# Reading an Antibody Interface on Acylphosphatase

The surface in question is one face of acylphosphatase, a small enzyme that hydrolyses acyl phosphates. The binder covers a glycine-containing loop, the start of the helix that follows it, a nearby strand edge and part of a neighboring loop. This patch mixes exposed greasy and aromatic surface with basic side chains and free backbone groups. The structures and binding outcomes described here are all computed predictions; none has been measured in a laboratory.

The binder is an antibody Fv with a heavy chain (HC) and a light chain (LC). Residues are numbered sequentially along each chain. Each design is compared with the current lead, which is the starting antibody at first and is replaced only when a design is predicted to bind better.

Target, acylphosphatase (possibly one domain of a longer protein): MKRVRIYVSGLVQGVFYRANAQKEAQRLRVTGYVKNLHDGRVEAVIEGEDICVNKMIQWCEVGPKYARVDKVELINEHYNGEFKDFSIK

Starting antibody: VH: QVQLQESGPGLVKPSETLSLTCTVSGGSVSSSGSYWGWIRQPPGKGLEWIGSIYYNGFTAYNPSLKSRVTISVDTSKNQFSLKMNSMTAADTAVYYCARNLEEDDDSGSDGAGPPFAYWGQGTLVTVSS VL: QSALTQPPSVSGAPGQRVAISCTGSSAIIDPGNKVHWYQQLPRTAPKLLIYGGSKRPSGVPDRFSGSQSGTSASLVITGLQPEDEADYFCQSGDIDEFAGVFGTGTKVTVL

Here is the predicted structure of the unmutated complex.
């Protein structure tokens, strides 16, 4: 089990990034949230099994069809089991 | 409070270009998280989404209209606009401009499907020779 | 043609409960792509009635409620009033087409 916080830069807002992220997180059985930031980035917090979280990070590096992901910043955090689902904020 | 007002011609000849402008007051077209939409309604019929522009400039269009529609923003005038080429009688409708509800947690909307909370009064556009 | 289907009409007597369905594909209705509802009185702009599947904007009476499950959403009006006679539209986005989608519309008649 691990927890990561990521910040995604590029053309990532207004392109269904958050909706597609939630769909993929449900498929991968990870929990957390995804949020649009006022500076134009997307923030996600992802908790779950190490291999599933790694797959979710790989998805976030690509994003949905119309997204252009320029950078993903990753911060490891302590796993807390904080979330019951993966929500859009 | 944000207010929207459509302006433009009420009569357009077949094959010509419709140009409508939405003037925004009580808020900015550049507000973080804002979606600005155009929706139309033929008389006695349902609502049809034409397209939207997000505050960062990303634009989405109805696939059936995409080849002839352009939505743009003029930040200096606090306006956004619709151009629709090659008008036909089937394009006769009331045209509305709209803005999304300010996002809160778990609203579930992203991209082209936000809840539209602010609407103009609508302007009838008739396509007739 | 709309990818969100509603019944063309429903009716009820004052005080009764009516429900309006809204159905689409999983690209249009799912937990991350929630349904919104609009009321449109004659000759007026649509008014946002329900957003995020079940939330009410300020000023909307609690006799209006929304829910969604699977690829369907529902608007319920309890205690039906004469002023509820209007057209009702559901709305969401199509994730695959990157397009906004309005439902086909439902006329509510109060008997």
């Amino acid at each position: 089990m691990k927890r990561v916080r990521i910040y995604v830069s590029g053309l990532v807002q207004g392109v269904f990034y958050r909706a597609n992220a939630q769909k993929e997180a449900q498929r991968l059985r990870v929990t957390g949230y995804v949020k649009n930031l006022h500076d134009g980035r997307v923030e996600a917090v992802i908790e779950g099994e190490d291999i599933c979280v790694n797959k979710m990070i790989q998805w976030c590096e690509v994003g949905p069809k119309y997204a252009r992901v320029d950078k993903v910043e990753l911060i490891n955090e302590h796993y807390n089991g904080e979330f019951k689902d993966f929500s859009i904020k | 409070q944000v207010q929207l007002q459509e302006s433009g011609p009420g009569l357009v000849k077949p094959s010509e270009t419709l140009s409508l402008t939405c003037t925004v007051s009580g808020g900015s077209v550049s507000s973080s998280g804002s979606y600005w939409g155009w929706i139309r309604q033929p008389p006695g019929k349902g609502l049809e989404w034409i397209g939207s522009i997000y505050y960062n400039g990303f634009t989405a269009y109805n696939p059936s209209l995409k080849s002839r529609v352009t939505i743009s923003v003029d930040t200096s005038k606090n306006q956004f606009s619709l151009k629709m080429n090659s008008m036909t009688a089937a394009d006769t409708a009331v045209y509305y401009c709209a803005r999304n509800l300010e996002e809160d947690d778990d609203s579930g909307s992203d991209g082209a499907g936000p809840p539209f909370a602010y609407w103009g009064q609508g302007t009838l556009v008739t396509v007739s020779s | 043609q709309s990818a969100l289907t509603q019944p063309p009409s429903v009716s009820g007597a004052p005080g009764q409960r009516v429900a309006i369905s809204c159905t689409g594909s999983s690209a249009i209705i799912d937990p991350g792509n929630k349904v919104h509802w609009y009321q449109q009185l004659p000759r007026t702009a649509p008014k946002l009635l329900i957003y995020g599947g079940s939330k009410r904007p300020s000023g909307v009476p609690d006799r209006f409620s929304g829910s969604q499950s699977g690829t369907s959403a529902s608007l319920v009006i309890t205690g039906l009033q004469p002023e509820d006679e209007a057209d009702y539209f559901c709305q969401s986005g199509d994730i695959d087409e990157f397009a906004g989608v309005f439902g086909t519309g439902t006329k509510v008649t109060v008997l």

## 1. HC p.Asp110Tyr

True or false: relative to the current lead, HC p.Asp110Tyr is predicted to favor binding to acylphosphatase.

False; it is predicted to disfavor binding, so the starting antibody remains the lead. HC Asp110 sits in CDR-H3. It forms a salt bridge with target Arg18, its side chain hydrogen-bonds to the backbone of target Tyr17 and Arg18, and it packs against target Phe16. The model cannot place Tyr110 reliably. A likely reason for the loss is that tyrosine has no negative charge to pair with the arginine.

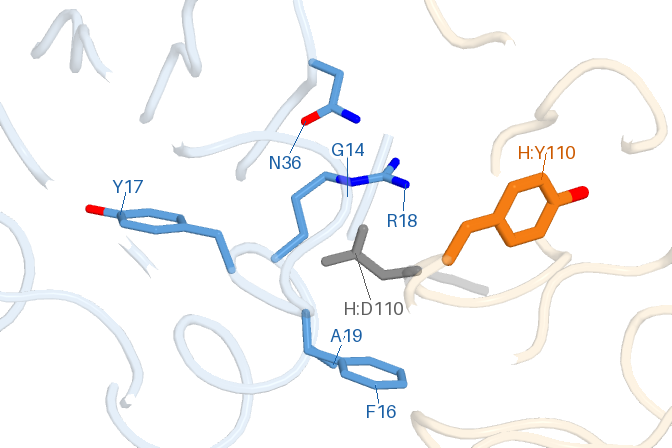
Close-up of HC p.Asp110Tyr, with the old side chain in gray, the new one in orange and target residues, including Phe16, Tyr17 and Arg18, in blue. Throughout, dashed lines are the polar contacts of just the one model drawn; only those that persist from model to model count as bonds in the text.

## 2. HC p.Tyr35Val, HC p.Asp106Glu and LC p.Phe98Tyr

Classify the variant carrying HC p.Tyr35Val, HC p.Asp106Glu and LC p.Phe98Tyr as affinity-enhancing, affinity-reducing or neutral toward the target, as predicted.

Affinity-reducing, by a large predicted margin; the lead does not change. In the lead, HC Tyr35 (CDR-H1) packs on target Gly14, HC Asp106 (CDR-H3) only grazes target Ile88, and LC Phe98 (CDR-L3) covers target Val15, Phe16, Lys65 and Tyr66. None of the three replacements is placed with confidence. Phe98 has the most contact to lose, but the mutations arrive together, so the damage cannot be assigned to any one of them.

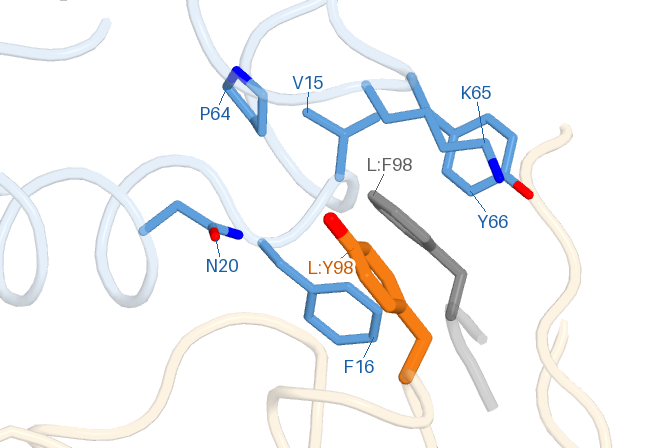
Close-up of LC p.Phe98Tyr, with target Val15, Phe16, Lys65 and Tyr66 among the residues drawn.

## 3. HC p.Ser109Trp

What would you expect if HC p.Ser109Trp were applied to the current lead and modelled against the target?

Expect stronger binding, according to the prediction; this design becomes the current lead. HC Ser109, in CDR-H3, makes a backbone hydrogen bond to target Arg18. Trp109 loses that bond and comes only marginally near target Arg18 and Ile88. Its neighbors gain instead: HC Asp110 now packs on target Ala19, and LC Ile95 on target Ala19 and Asn20. The tryptophan's own contacts do not explain the gain, though it may act indirectly through these neighbors.

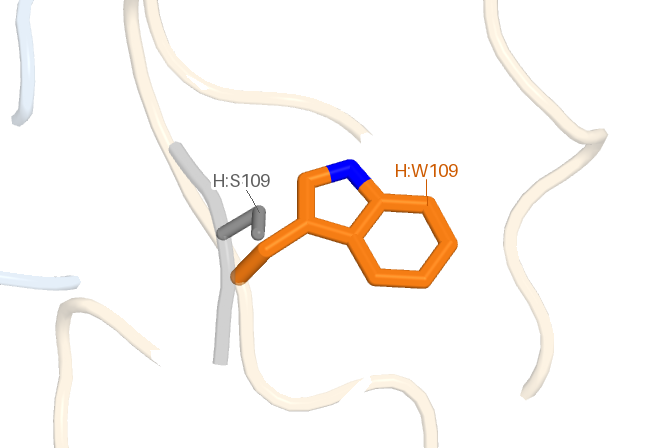
Close-up of HC p.Ser109Trp, with no target residue close enough to be drawn.

## 4. HC p.Asn56Gly

Classify the predicted effect of HC p.Asn56Gly on binding to the target as increased, decreased or unchanged.

Decreased, so the Trp109 design stays in the lead. HC Asn56 lies in CDR-H2, where its side chain hydrogen-bonds to the backbone of target Gln13. Gly56 has no side chain to do this and makes only slight contact with target Leu11. HC Tyr54 gains a hydrogen bond to Gln13, but HC Tyr55 loses one, HC Phe58 no longer packs on target Gly14, and LC Asp30 loses its salt bridge with target Lys23. The missing polar side chain is a plausible cause.

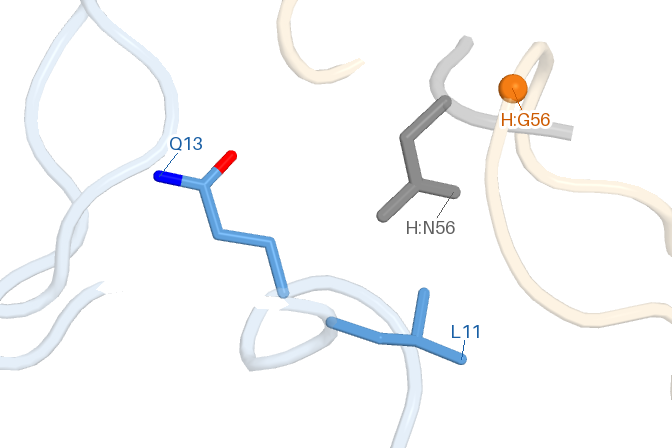
Close-up of HC p.Asn56Gly, with target Leu11 and Gln13.

## 5. HC p.Ser32Phe, LC p.Ile95Phe and LC p.Phe98Leu

True or false: relative to the current lead, HC p.Ser32Phe, LC p.Ile95Phe and LC p.Phe98Leu together are predicted to favor binding.

True; the triple mutant is predicted to bind better and becomes the current lead. In CDR-H1, HC Ser32 gives up a side-chain hydrogen bond to the backbone of target His38, while Phe32 packs across target Asn36, Leu37 and His38. In CDR-L3, LC Phe95 keeps its predecessor's packing on target Phe16, Ala19 and Asn20 but not on Lys23, and LC Leu98 keeps Val15, Phe16 and Tyr66 but not Lys65. The clearest new contact is at Phe32, where a large aromatic ring offers more packing surface than serine. This design alone cannot divide the credit.

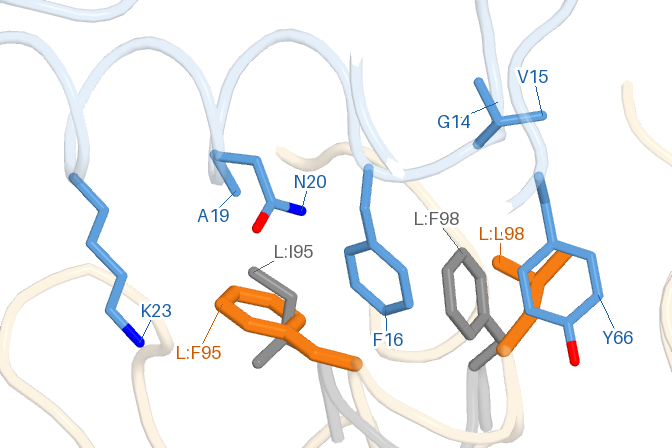
Close-up of LC p.Ile95Phe and LC p.Phe98Leu, with target Val15, Phe16, Ala19, Asn20 and Tyr66 among the residues drawn.

## 6. LC p.Gly32Asp

Classify the LC p.Gly32Asp variant as affinity-enhancing, affinity-reducing or neutral toward the target, as predicted.

Neutral: predicted binding is about the same, and the lead is kept. LC Gly32, in CDR-L1, touches target Ala19 and Gln22 only lightly. Asp32 is just as peripheral, skimming target Gln22, Lys23 and Gln26. An acid near a lysine might look promising, but no salt bridge appears in the model, which may be why little changes.

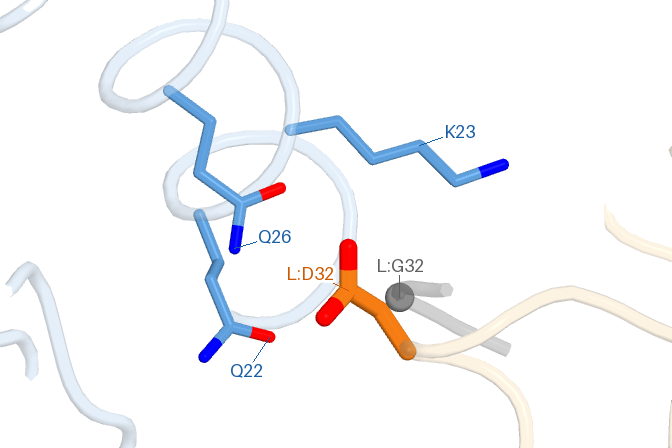
Close-up of LC p.Gly32Asp, with target Gln22, Lys23 and Gln26.

## 7. HC p.Phe32Ser

What would you expect if HC p.Phe32Ser were applied to the current lead and modelled against the target?

Expect much weaker binding, according to the prediction; the lead keeps Phe32. The phenylalanine packs on target Asn36, Leu37 and His38, whereas Ser32 merely brushes His38. HC Asp105 gains a salt bridge with target Lys35, which evidently does not compensate. Since this is a single mutation, it isolates the position: in this lead, the predicted binding depends on Phe32, probably through the packing surface of its ring.

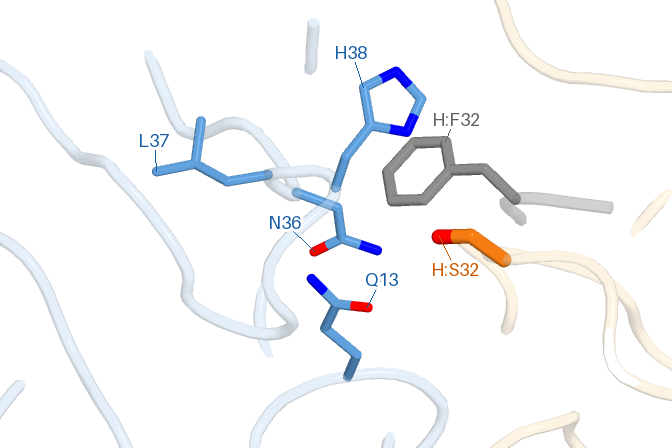
Close-up of HC p.Phe32Ser, with target Asn36, Leu37 and His38 among the residues drawn.

## 8. HC p.Tyr35Trp and LC p.Pro31Ile

Classify the predicted effect of HC p.Tyr35Trp with LC p.Pro31Ile on binding to the target as increased, decreased or unchanged.

Increased; the double mutant becomes the current lead. Neither original residue holds a steady contact with the target in the previous lead. Now HC Trp35 (CDR-H1) packs on target Gly14, and LC Ile31 (CDR-L1) packs on target Gln22 and Gln26. Nearby, HC Asp110 packs on target Ala19 and LC Asp30 on target Lys23. Added nonpolar surface on both chains may explain the gain, but the two contributions cannot be separated.

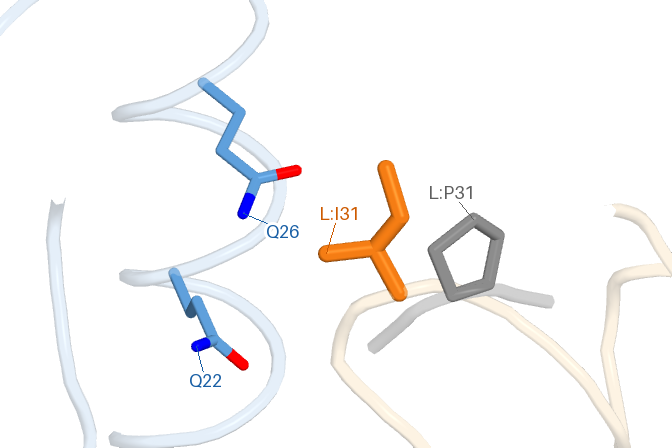
Close-up of LC p.Pro31Ile, with target Gln22 and Gln26.

## 9. HC p.Phe32Val and LC p.Ile31Thr

True or false: relative to the current lead, HC p.Phe32Val with LC p.Ile31Thr is predicted to favor binding.

False; the pair is predicted to disfavor binding strongly, and the lead stands. HC Val32 still packs on target His38 but gives up Asn36 and Leu37. LC Thr31 keeps its packing on target Gln26 and adds a hydrogen bond there, yet loses Gln22. The backbone hydrogen bond from LC Asp96 to target Tyr66 also disappears. Valine is greasy but smaller than phenylalanine and not aromatic, which may matter here, although the threonine could share the blame.

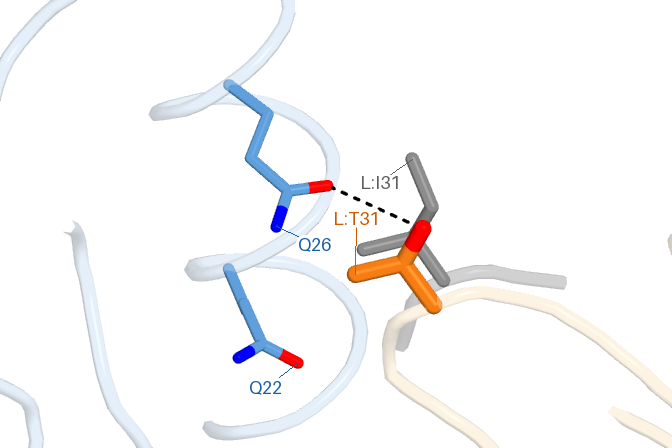
Close-up of LC p.Ile31Thr, with target Gln22 and Gln26.

## 10. HC p.Phe32Ser and LC p.Leu98Phe

Classify the variant carrying HC p.Phe32Ser and LC p.Leu98Phe as affinity-enhancing, affinity-reducing or neutral toward the target, as predicted.

Affinity-reducing, again by a large predicted margin; the lead is unchanged. HC Ser32 retains only a faint contact with target His38. LC Phe98 packs on the same target residues as Leu98 did: Val15, Phe16 and Tyr66. The backbone hydrogen bond from LC Asp96 to target Tyr66 is lost. Phe32Ser was already harmful by itself in an earlier lead, so it probably contributes here, while the effect of Leu98Phe remains unresolved.

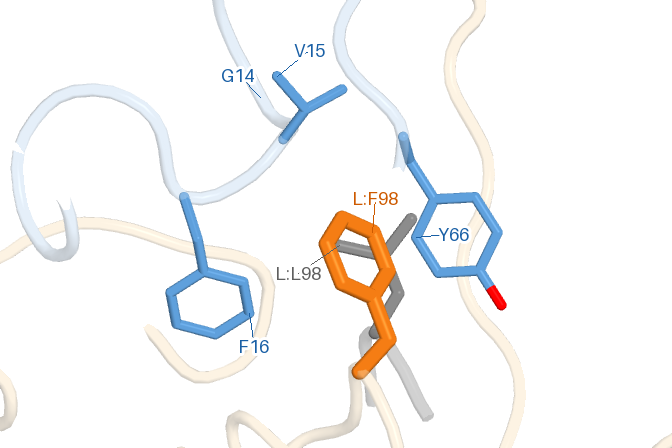
Close-up of LC p.Leu98Phe, with target Val15, Phe16 and Tyr66 among the residues drawn.

## 11. HC p.Asn56Asp

What would you expect if HC p.Asn56Asp were applied to the current lead and modelled against the target?

Expect weaker binding, according to the prediction; Asn56 is retained. In this lead Asn56 has only a light contact with target Gln13, and Asp56 has no steady contact at all. HC Asp110 gains backbone hydrogen bonds with target Val15 and Phe16 but stops packing on Ala19, and LC Ile31 stops packing on Gln26. Glycine was also unfavorable at position 56, so the site may prefer a side chain that is both polar and uncharged. The modest local contacts leave this uncertain.

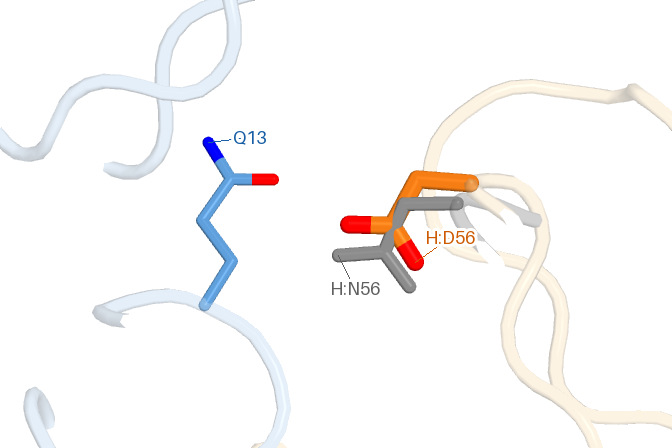
Close-up of HC p.Asn56Asp, with target Gln13.

## 12. HC p.Asp110Ser

Classify the predicted effect of HC p.Asp110Ser on binding to the target as increased, decreased or unchanged.

Decreased, and the lead keeps Asp110. Ser110 preserves much of the local network: it packs on target Phe16, Arg18 and Ala19, and its side chain hydrogen-bonds to the backbone of Tyr17, Arg18 and Ala19. HC Trp109 even gains a backbone hydrogen bond to Arg18. What vanishes is the salt bridge between residue 110 and Arg18. Like tyrosine before it, serine lacks the negative charge, the likeliest common reason for both losses.

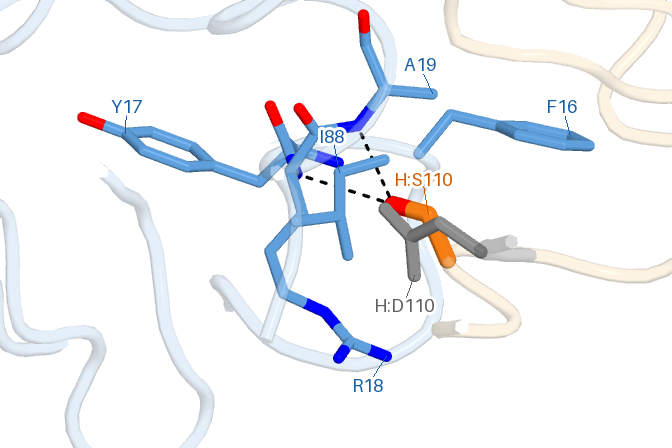
Close-up of HC p.Asp110Ser, with target Phe16, Tyr17, Arg18 and Ala19 among the residues drawn.

## 13. LC p.Asp30Thr

True or false: relative to the current lead, LC p.Asp30Thr is predicted to favor binding.

False; binding is predicted to be about the same, and the lead is kept. LC Asp30, in CDR-L1, packs on target Lys23 and forms a salt bridge with it. Thr30 barely reaches that lysine. Losing a charge pair at almost no predicted cost suggests that this one contributes little, unlike the pairing of HC Asp110 with Arg18.

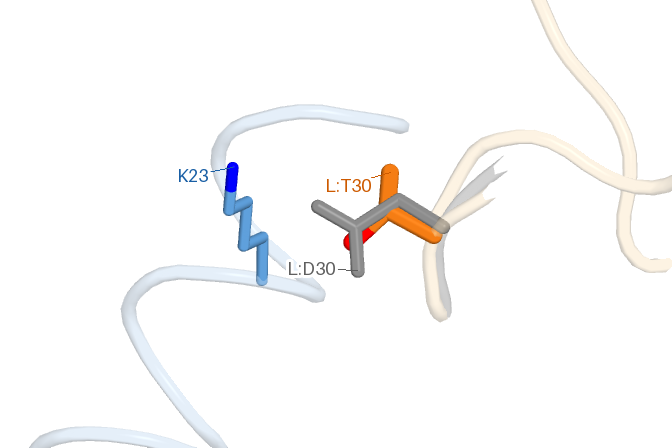
Close-up of LC p.Asp30Thr, with target Lys23.

## 14. HC p.Phe58Leu

Classify the HC p.Phe58Leu variant as affinity-enhancing, affinity-reducing or neutral toward the target, as predicted.

Affinity-enhancing; this design becomes the current lead. HC Phe58, in CDR-H2, packs on target Leu11, Gly14 and Val15, while Leu58 keeps only Gly14. Elsewhere, HC Ala112 begins to pack on target Phe16. The smaller side chain may allow a better overall fit, but the contacts listed do not really explain why fewer of them at this position should help.

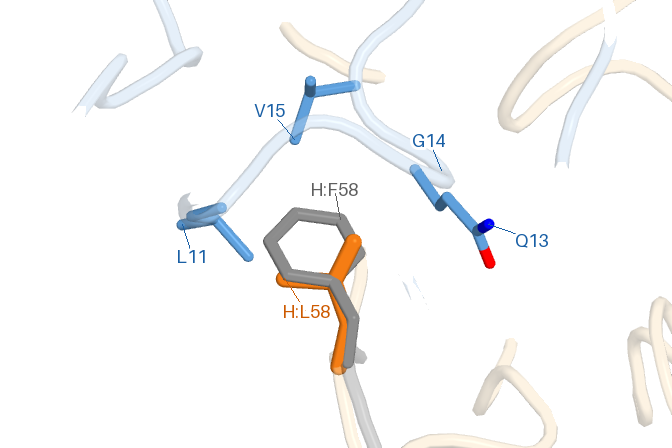
Close-up of HC p.Phe58Leu, with target Leu11, Gln13, Gly14 and Val15.

## 15. HC p.Ala112Phe, LC p.Phe95Ile and LC p.Leu98Phe

What would you expect if HC p.Ala112Phe, LC p.Phe95Ile and LC p.Leu98Phe were applied together to the current lead and modelled against the target?

Expect much weaker binding, according to the prediction; the lead remains as it was. HC Phe112, in CDR-H3, still packs on target Phe16. LC Ile95 keeps Phe16 but loses Ala19 and Asn20, and LC Phe98 keeps Val15 and Tyr66 but loses Phe16. The backbone hydrogen bond from LC Asp96 to target Lys65 goes as well. Poorer packing around Phe16 may be involved, but no single mutation can be held responsible.

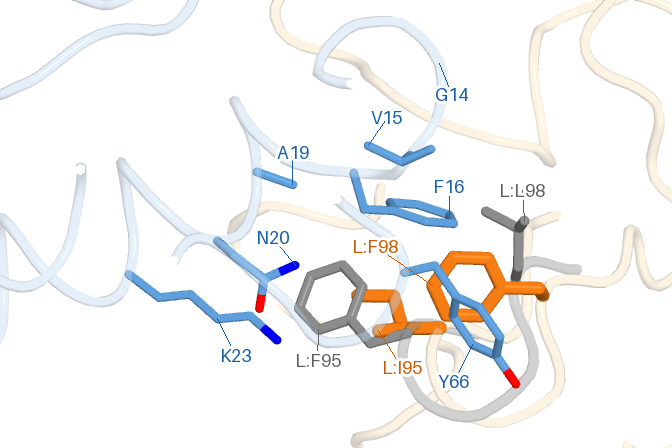
Close-up of LC p.Phe95Ile and LC p.Leu98Phe, with target Val15, Phe16, Ala19, Asn20 and Tyr66 among the residues drawn.

## The overall best design

The best design is the lead that emerged from HC p.Phe58Leu. It also carries HC Phe32, Trp35 and Trp109, and LC Ile31, Phe95 and Leu98. Its binding is predicted to be far better than that of the starting antibody.

Best design: VH: QVQLQESGPGLVKPSETLSLTCTVSGGSVSSFGSWWGWIRQPPGKGLEWIGSIYYNGLTAYNPSLKSRVTISVDTSKNQFSLKMNSMTAADTAVYYCARNLEEDDDSGWDGAGPPFAYWGQGTLVTVSS VL: QSALTQPPSVSGAPGQRVAISCTGSSAIIDIGNKVHWYQQLPRTAPKLLIYGGSKRPSGVPDRFSGSQSGTSASLVITGLQPEDEADYFCQSGDFDELAGVFGTGTKVTVL

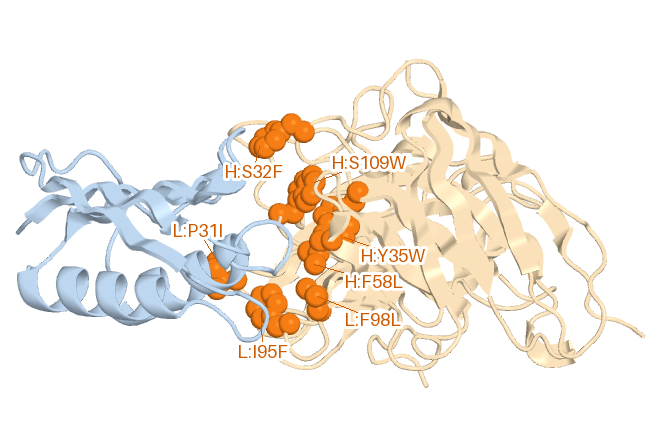
The whole final complex, with the target in pale blue, the binder in pale orange and the side chains that differ from the start as orange spheres.

## What this target wants from a binder

The predictions favor a negative charge at HC 110, facing target Arg18: both tyrosine and serine are worse there. They also favor a large aromatic side chain at HC 32, against target Asn36, Leu37 and His38. Serine alone is much worse, and valine fares badly in company with another mutation. At HC 56, asparagine is preferred over both glycine and aspartate.

Around target Gly14, leucine at HC 58 is favored over phenylalanine, so more contact is not always better. Tryptophan at HC 35 looks useful, as does isoleucine at LC 31, but they were introduced together. Tryptophan at HC 109 helps by itself, for reasons its contacts leave unclear.

Near target Phe16, the best design uses phenylalanine at LC 95 and leucine at LC 98. These choices were only ever tested alongside other mutations, so they are sensible defaults rather than firm rules. LC 30 and LC 32 appear tolerant, and acids there should not be expected to add much. HC Tyr54, Tyr55 and Glu103 also contact the target in the final model, but their importance is untested.

The main things to avoid are removing the acid at HC 110, shrinking the aromatic at HC 32, and judging a mutation by its number of contacts alone.